# Refining a minibinder against an integrase repeat-containing protein

The starting design was a 65-residue minibinder directed at an integrase repeat-containing protein from Gammaproteobacteria. Every structure and outcome here reflects a computer prediction, not a laboratory measurement.

Target sequence: MKKCFYATYAEAQQATQALGIKTMLEYQRRRREDPRLHSNPDKTYAADWQSWPQFLGTADKFYATLAEAQQATQALGITSKEEYQRRRREDPRLSSSPHATYAADWQSWPQFLGSADKFYATLAEAQQATQALGITSKEE

Starting binder: SKEMEQKVKNLFKNWDEPIPGAEKFMEKLIKRFAADDDDDENEIDVDEMSEEQEEFFEYASEVLR

Folding the sequences together gives this model.
């Protein structure tokens, strides 16, 4: 029998949410529970597609921006990816996959956790001290 | 579809962390993201993915269209 996918974004979205699917990975594991769900809804419904969190109805659960999520993560004192995955549930608004949730603005885990910023501040301080002493980066 | 293949390759090239089995995994993703229709041959089994592969797949699924 030929597959008959949902005709619209709204229908596919409603069916997916009715199954209680909350992440893209869960969607890929569970979509066959409803044979009318497409494996690539982002391509199938491209005209209406925004993001997986929007499709899954979880976008309003999380911080609205990368910067807000970053601030909340750093306020918990989280400094590594492993620690984030272990401790993120301490704040229910933290996404399990911030790199996907905020993909449009995502750069790296070090940037998100603030270690890249710390590195730049240290580099700027080192460059200033080096210039004051007349030292260059050509050391060997 | 060659454009999508190159996009997938570029994402792998720019990814910060090593991905176990990257070559075979990249081939699967190219087939998946370049496919125009739902085809069981192009299905990706998320349960077989490592944590690093899952992370890459999640990101790729948001940025590759």
């Amino acid at each position: 029998m030929k597959k008959c996918f949902y005709a619209t974004y709204a229908e596919a979205q409603q069916a997916t949410q009715a199954l209680g699917i909350k992440t893209m990975l869960e969607y890929q594991r569970r979509r066959r529970e409803d044979p009318r769900l497409h494996s690539n809804p982002d391509k199938t419904y491209a005209a209406d597609w925004q993001s997986w969190p929007q499709f899954l109805g979880t976008a309003d659960k999380f911080y609205a921006t990368l910067a807000e999520a970053q601030q909340a993560t750093q306020a918990l004192g989280i400094t590594s990816k492993e620690e984030y995955q272990r401790r993120r549930r301490e704040d229910p608004r933290l996404s399990s996959s911030p790199h996907a949730t905020y993909a449009a603005d995502w750069q790296s885990w070090p940037q998100f956790l603030g270690s890249a910023d710390k590195f730049y501040a240290t580099l700027a301080e080192a460059q200033q001290a080096t210039q004051a002493l007349g030292i260059t980066s050509k050391e060997e | 579809s060659k454009e999508m293949e190159q996009k997938v390759k570029n994402l792998f090239k720019n990814w910060d962390e090593p991905i176990p089995g990257a070559e075979k995994f990249m081939e699967k993703l190219i087939k998946r993201f370049a496919a125009d229709d739902d085809d069981d041959e192009n299905e990706i089994d998320v349960d077989e993915m490592s944590e690093e592969q899952e992370e890459f797949f999640e990101y790729a699924s948001e940025v590759l269209r």

The binder's third helix lay across target Met24, Leu25 and His99. Its second helix reached target Gln28, Ser39 and Asn40, while the acidic loop between these helices formed salt bridges with target Lys3, Arg29, Arg31 and Arg32. Below, residues belong to the binder unless marked as the target's.

## Step 1: Glu17 to Met and Asp47 to Phe

Glu17 to Met with Asp47 to Phe was predicted to bind far more weakly than the starting design. These loop residues had formed salt bridges, Glu17 with target Lys81 and Asp47 with target Arg29. Neutral replacements cannot do that, which may explain why the variant had no reliable placement, though either swap could have been responsible.

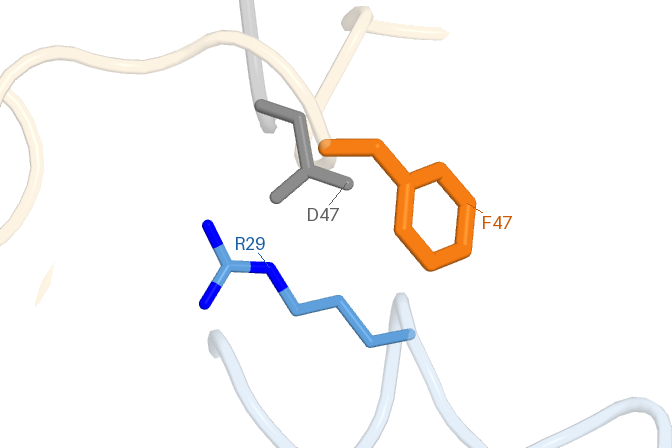
Asp47 to Phe beside target Arg29, with the old side chain gray, the new one orange and target residues blue. These views use one predicted model apiece and draw its polar contacts as dashes; the description keeps to bonds found in a majority of the models.

## Step 2: Arg32 to Phe

With Arg32 to Phe, predicted binding got much worse. From the second helix, arginine had hydrogen-bonded to target Gln28, Asn40 and the backbone of target Ser39. A phenyl ring cannot make those bonds, and the model found no convincing complex. At this stage, the design may have depended on them.

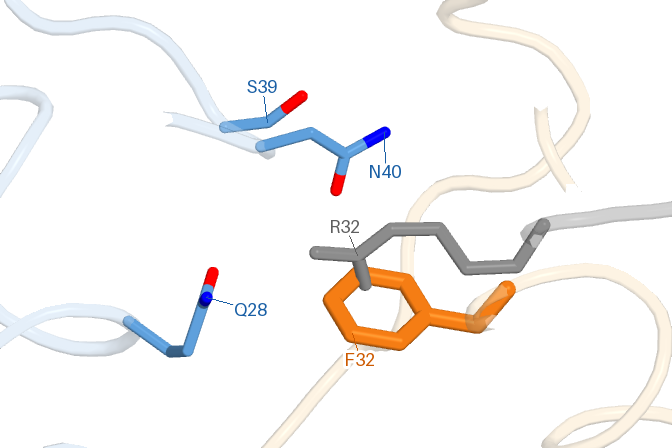
Arg32 to Phe near target Gln28, Ser39 and Asn40.

## Step 3: Val46 to Ile and Glu55 to Phe

The model suggested that Val46 to Ile with Glu55 to Phe greatly loosened binding. Val46, in the loop, had rested against target Leu25, Gln28 and Arg29. Glu55, in the third helix, had paired with target Lys81 and hydrogen-bonded to target His99 and Trp109. The swaps added bulk and removed a polar side chain, but without a dependable structure their effects could not be separated.

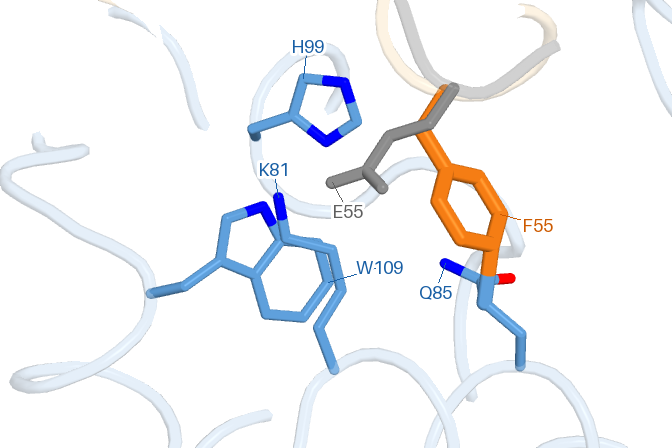
Glu55 to Phe among target Lys81, Gln85, His99 and Trp109.

## Step 4: Arg65 to Ile

With Arg65 to Ile, the binder was expected to hold the target far more loosely. The terminal arginine had leaned on target Trp49 and hydrogen-bonded to the backbone of target Gln50. A branched, nonpolar side chain may suit this chain end poorly, although the variant's position was too uncertain to tell.

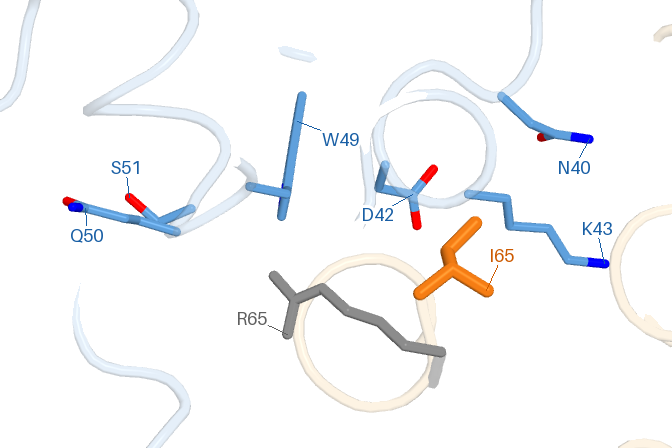
Arg65 to Ile, overlaid on the earlier pose, near target Trp49, Gln50 and Ser51.

## Step 5: Glu54 to Lys

Against the starting design, Glu54 to Lys came out stronger in the prediction. Both side chains packed against target Leu25 from the third helix, and elsewhere Tyr59 lost touch with target Trp106, so the contacts did not explain the gain. Lysine's longer hydrocarbon stem or its opposite charge may have helped. This became the best design so far.

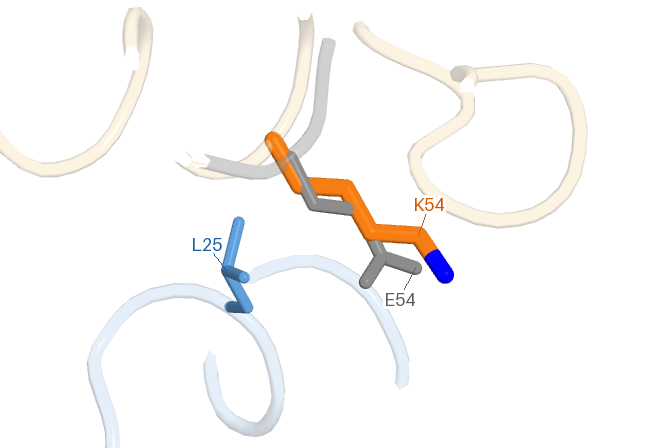
Glu54 to Lys beside target Leu25.

## Step 6: Phe57 to Ser and Glu58 to Asp

For Phe57 to Ser with Glu58 to Asp, computed binding got much worse. In the third helix, Phe57 had covered target Met24, Leu25 and Gln28, while Glu58 had shared that patch and hydrogen-bonded to target Ser97 and His99. No credible complex emerged, perhaps because the shorter side chains offered less cover and reach.

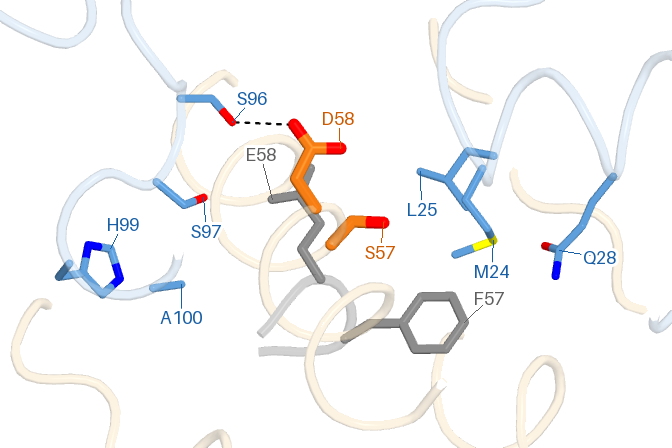
Phe57 to Ser and Glu58 to Asp near target Met24, Leu25, Gln28, Ser97 and His99.

## Step 7: Arg32 to Phe

The model suggested that Arg32 to Phe, now alongside Lys54, sharply loosened binding. In the best design so far, arginine had hydrogen-bonded to target Ser39 and Asn40. The variant could not be placed reliably, so Lys54 was apparently not enough to accommodate the ring.

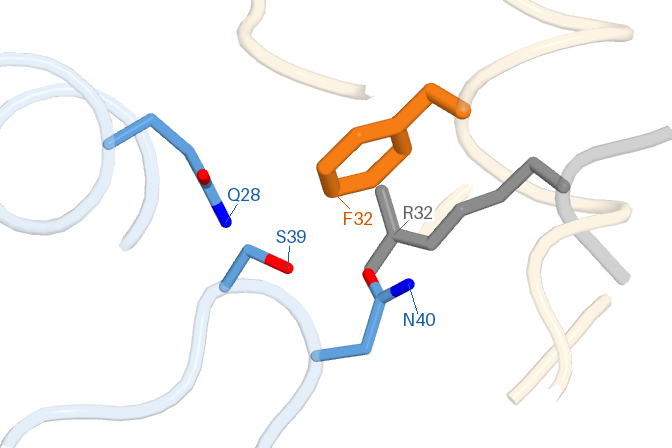
Arg32 to Phe beside target Gln28, Ser39 and Asn40.

## Step 8: Arg32 to Asn and Glu58 to Phe

With Arg32 to Asn and Glu58 to Phe, the binder was predicted to attach far more loosely. Asparagine might fall short of arginine's partners, target Ser39 and Asn40, and phenylalanine could not replace Glu58's hydrogen bonds to target Ser97 and His99. No trustworthy structure showed which mattered more.

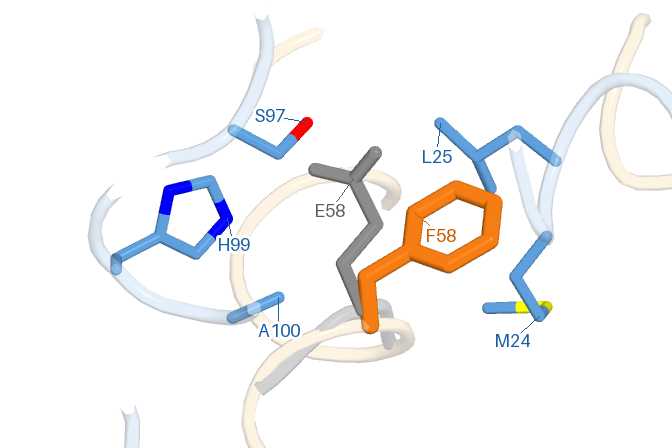
Glu58 to Phe, overlaid on the earlier pose, near target Met24, Leu25, Ser97 and His99.

## Step 9: Val46 to Leu

Compared with the best design so far, Val46 to Leu was far weaker in the prediction. Valine had nestled against target Leu25 and Gln28, whereas the variant found no clear seat. Together with the isoleucine pairing in step 3, this hinted that the spot had little room for anything larger.

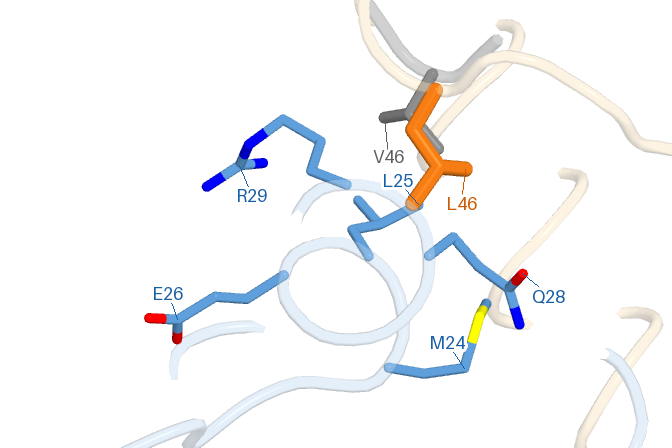
Val46 to Leu, overlaid on the earlier pose, near target Leu25, Gln28 and Arg29.

## Step 10: Glu55 to Tyr

With Glu55 to Tyr, predicted binding got better. Tyrosine gave up the salt bridge to target Lys81 but still packed against it and target His99. It kept the backbone hydrogen bond to target His99 and the hydrogen bond to target Trp109, and newly packed against that tryptophan. A ring with a polar tip probably served both purposes, which the phenylalanine of step 3 could not. Although Asp47 lost its salt bridge to target Arg29, this became the best design so far.

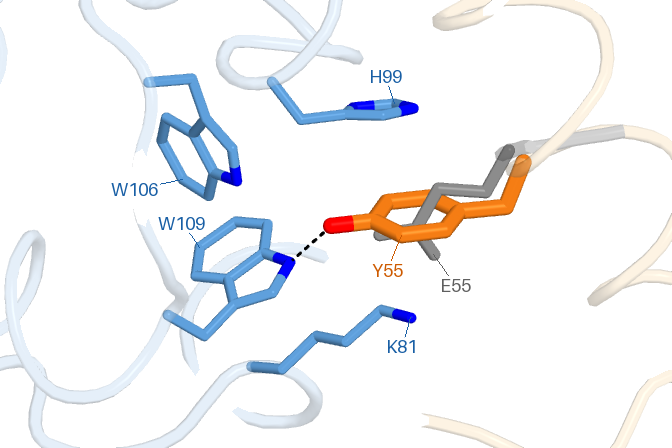
Glu55 to Tyr among target Lys81, His99, Trp106 and Trp109.

## Step 11: Glu43 to Asp and Tyr55 to Trp

The modeled complex suggested that Glu43 to Asp with Tyr55 to Trp greatly loosened binding. In the loop, Asp43 kept the salt bridge to target Arg32 and added one to target Arg31, which Asp38 also picked up and Asp40 lost. Trp55 reached target Gln85 and Ser96 but left target His99 and no longer hydrogen-bonded to target Trp109. Glu58 also stopped packing against target His99. These losses may have outweighed the new contacts.

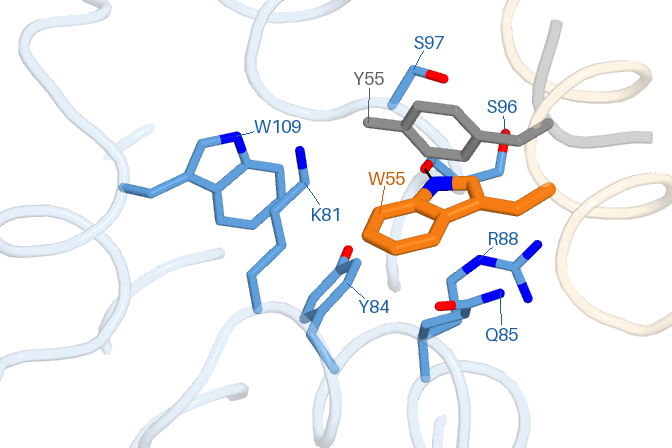
Tyr55 to Trp near target Lys81, Gln85, Ser96 and Trp109.

## Step 12: Phe57 to Val

With Phe57 to Val, the binder was expected to grip far more loosely, and its placement became uncertain. Valine is hydrophobic but probably too small to span target Met24, Leu25 and Gln28 as the ring had.

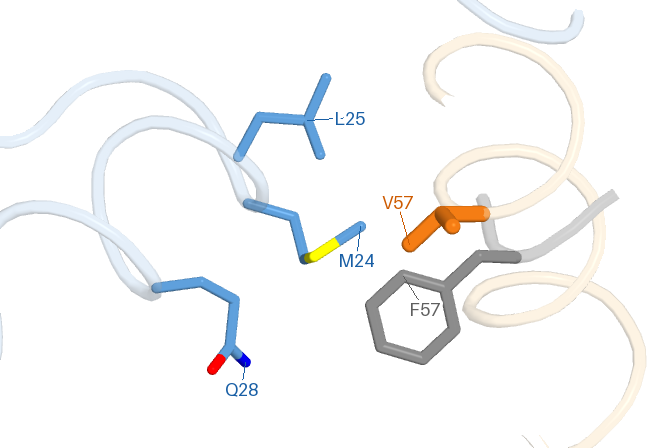
Phe57 to Val beside target Met24, Leu25 and Gln28.

## Step 13: Arg32 to Phe and Arg65 to Lys

Against the best design so far, Arg32 to Phe with Arg65 to Lys was predicted to be stronger. Phe32 traded arginine's side-chain hydrogen bonds and its salt bridge with target Asp42 for packing across target Gln28, Ser39 and Asn40, keeping a backbone hydrogen bond to the last. Lys65 made no lasting contact where arginine had touched target Trp49.

Nearby, Asp40 and Asn42 gained backbone hydrogen bonds to target Arg32 and Arg31, respectively, while Phe33 lost one to target Lys43. The contrast with steps 2 and 7 suggested that Phe32 depended on context, perhaps on Tyr55, Lys65 or both. Neither swap could be credited alone, and both were carried forward.

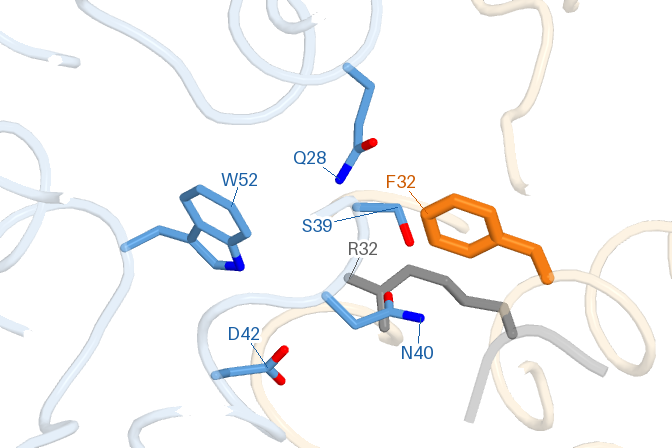
Arg32 to Phe near target Gln28, Ser39, Asn40 and Asp42.

## Step 14: Phe57 to Glu

For Phe57 to Glu, computed binding got much worse, and no convincing complex formed. The swap removed the ring from target Met24, Leu25 and Gln28 and brought a charge to a largely nonpolar patch. As with serine and valine, the missing broad hydrophobic face was a likely cause.

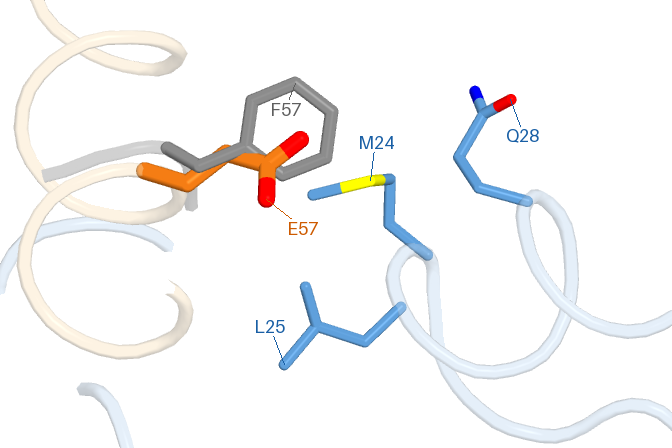
Phe57 to Glu, overlaid on the earlier pose, beside target Met24, Leu25 and Gln28.

## Step 15: Tyr59 to Phe

The model suggested that Tyr59 to Phe left binding about the same. Either ring packed against target His99 and Ala103 from the third helix, so the hydroxyl seemed dispensable. Tyr59 was retained.

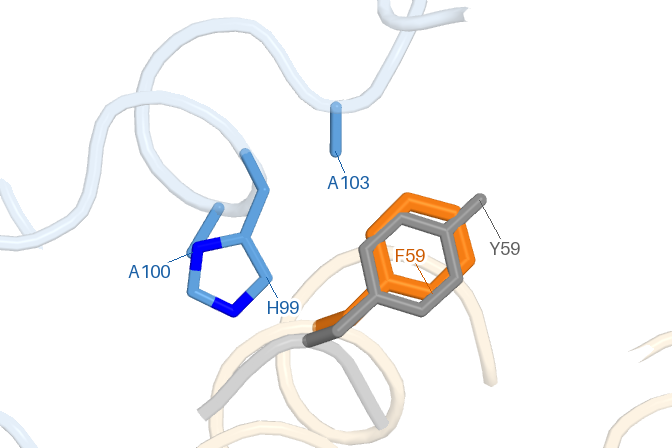
Tyr59 to Phe near target His99, Ala100 and Ala103.

## Step 16: Tyr55 to Trp

With Tyr55 to Trp alone, the binder was predicted to attach more loosely. Tryptophan kept the contacts with target Lys81 and His99 and added packing on target Gln85 and Trp109. As in step 11, however, the hydrogen bond to target Trp109 disappeared, and here Glu62 also lost contact with target Ala103. Extra bulk apparently did not make up for a well-placed hydroxyl.

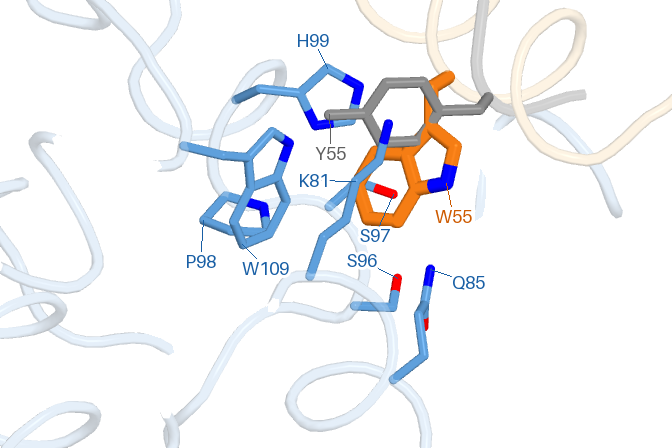
Tyr55 to Trp among target Lys81, Gln85, His99 and Trp109.

## Step 17: Phe32 to Trp and Ser61 to Glu

Against the best design so far, Phe32 to Trp with Ser61 to Glu was far weaker in the prediction. Phe32 had fitted against target Gln28, Ser39 and Asn40, and Ser61, in the third helix, against target Met24. Either larger side chain might have crowded its site, but no reliable structure was available to show this.

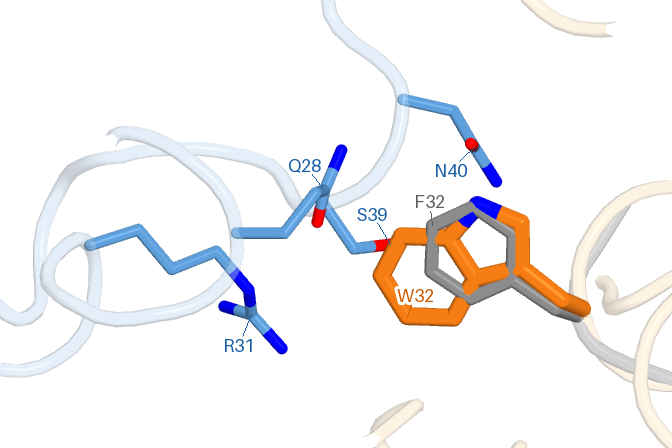
Phe32 to Trp, overlaid on the earlier pose, near target Gln28, Arg31, Ser39 and Asn40.

## The resulting design

The best design overall came from step 13 and carried Arg32 to Phe, Glu54 to Lys, Glu55 to Tyr and Arg65 to Lys. It was predicted to bind far better than the start, with a confidently modeled interface.

Final binder: SKEMEQKVKNLFKNWDEPIPGAEKFMEKLIKFFAADDDDDENEIDVDEMSEEQKYFFEYASEVLK

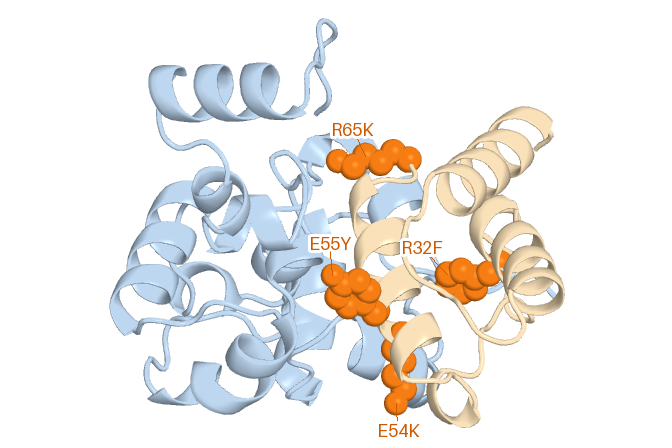
The final complex, with the target pale blue, the binder pale orange and side chains that differ from the start as orange spheres.

## What this target wants

The predictions favored a third helix that covered target Met24 and Leu25 with a broad ring at position 57, flanked by Lys54, Glu58 and a small Ser61. Near target His99 and Trp109, they favored Tyr55, which combined packing with hydrogen bonding, while either tyrosine or phenylalanine served at position 59. Glu62, never varied, secured the helix against target Trp52.

Elsewhere, the favored design kept a compact Val46 and set acidic Glu17, Asp40 and Glu43 against target Lys81, Lys3 and Arg32, respectively. Phenylalanine at position 32 was favored only in the company of Tyr55 and Lys65.

The predictions argued against smaller or charged replacements for Phe57, leucine at 46, tryptophan at 55 and isoleucine at 65. Changes to Glu17, Glu43, Asp47, Glu58 and Ser61 fared poorly too, but were tried only in pairs, so their individual costs remained unknown.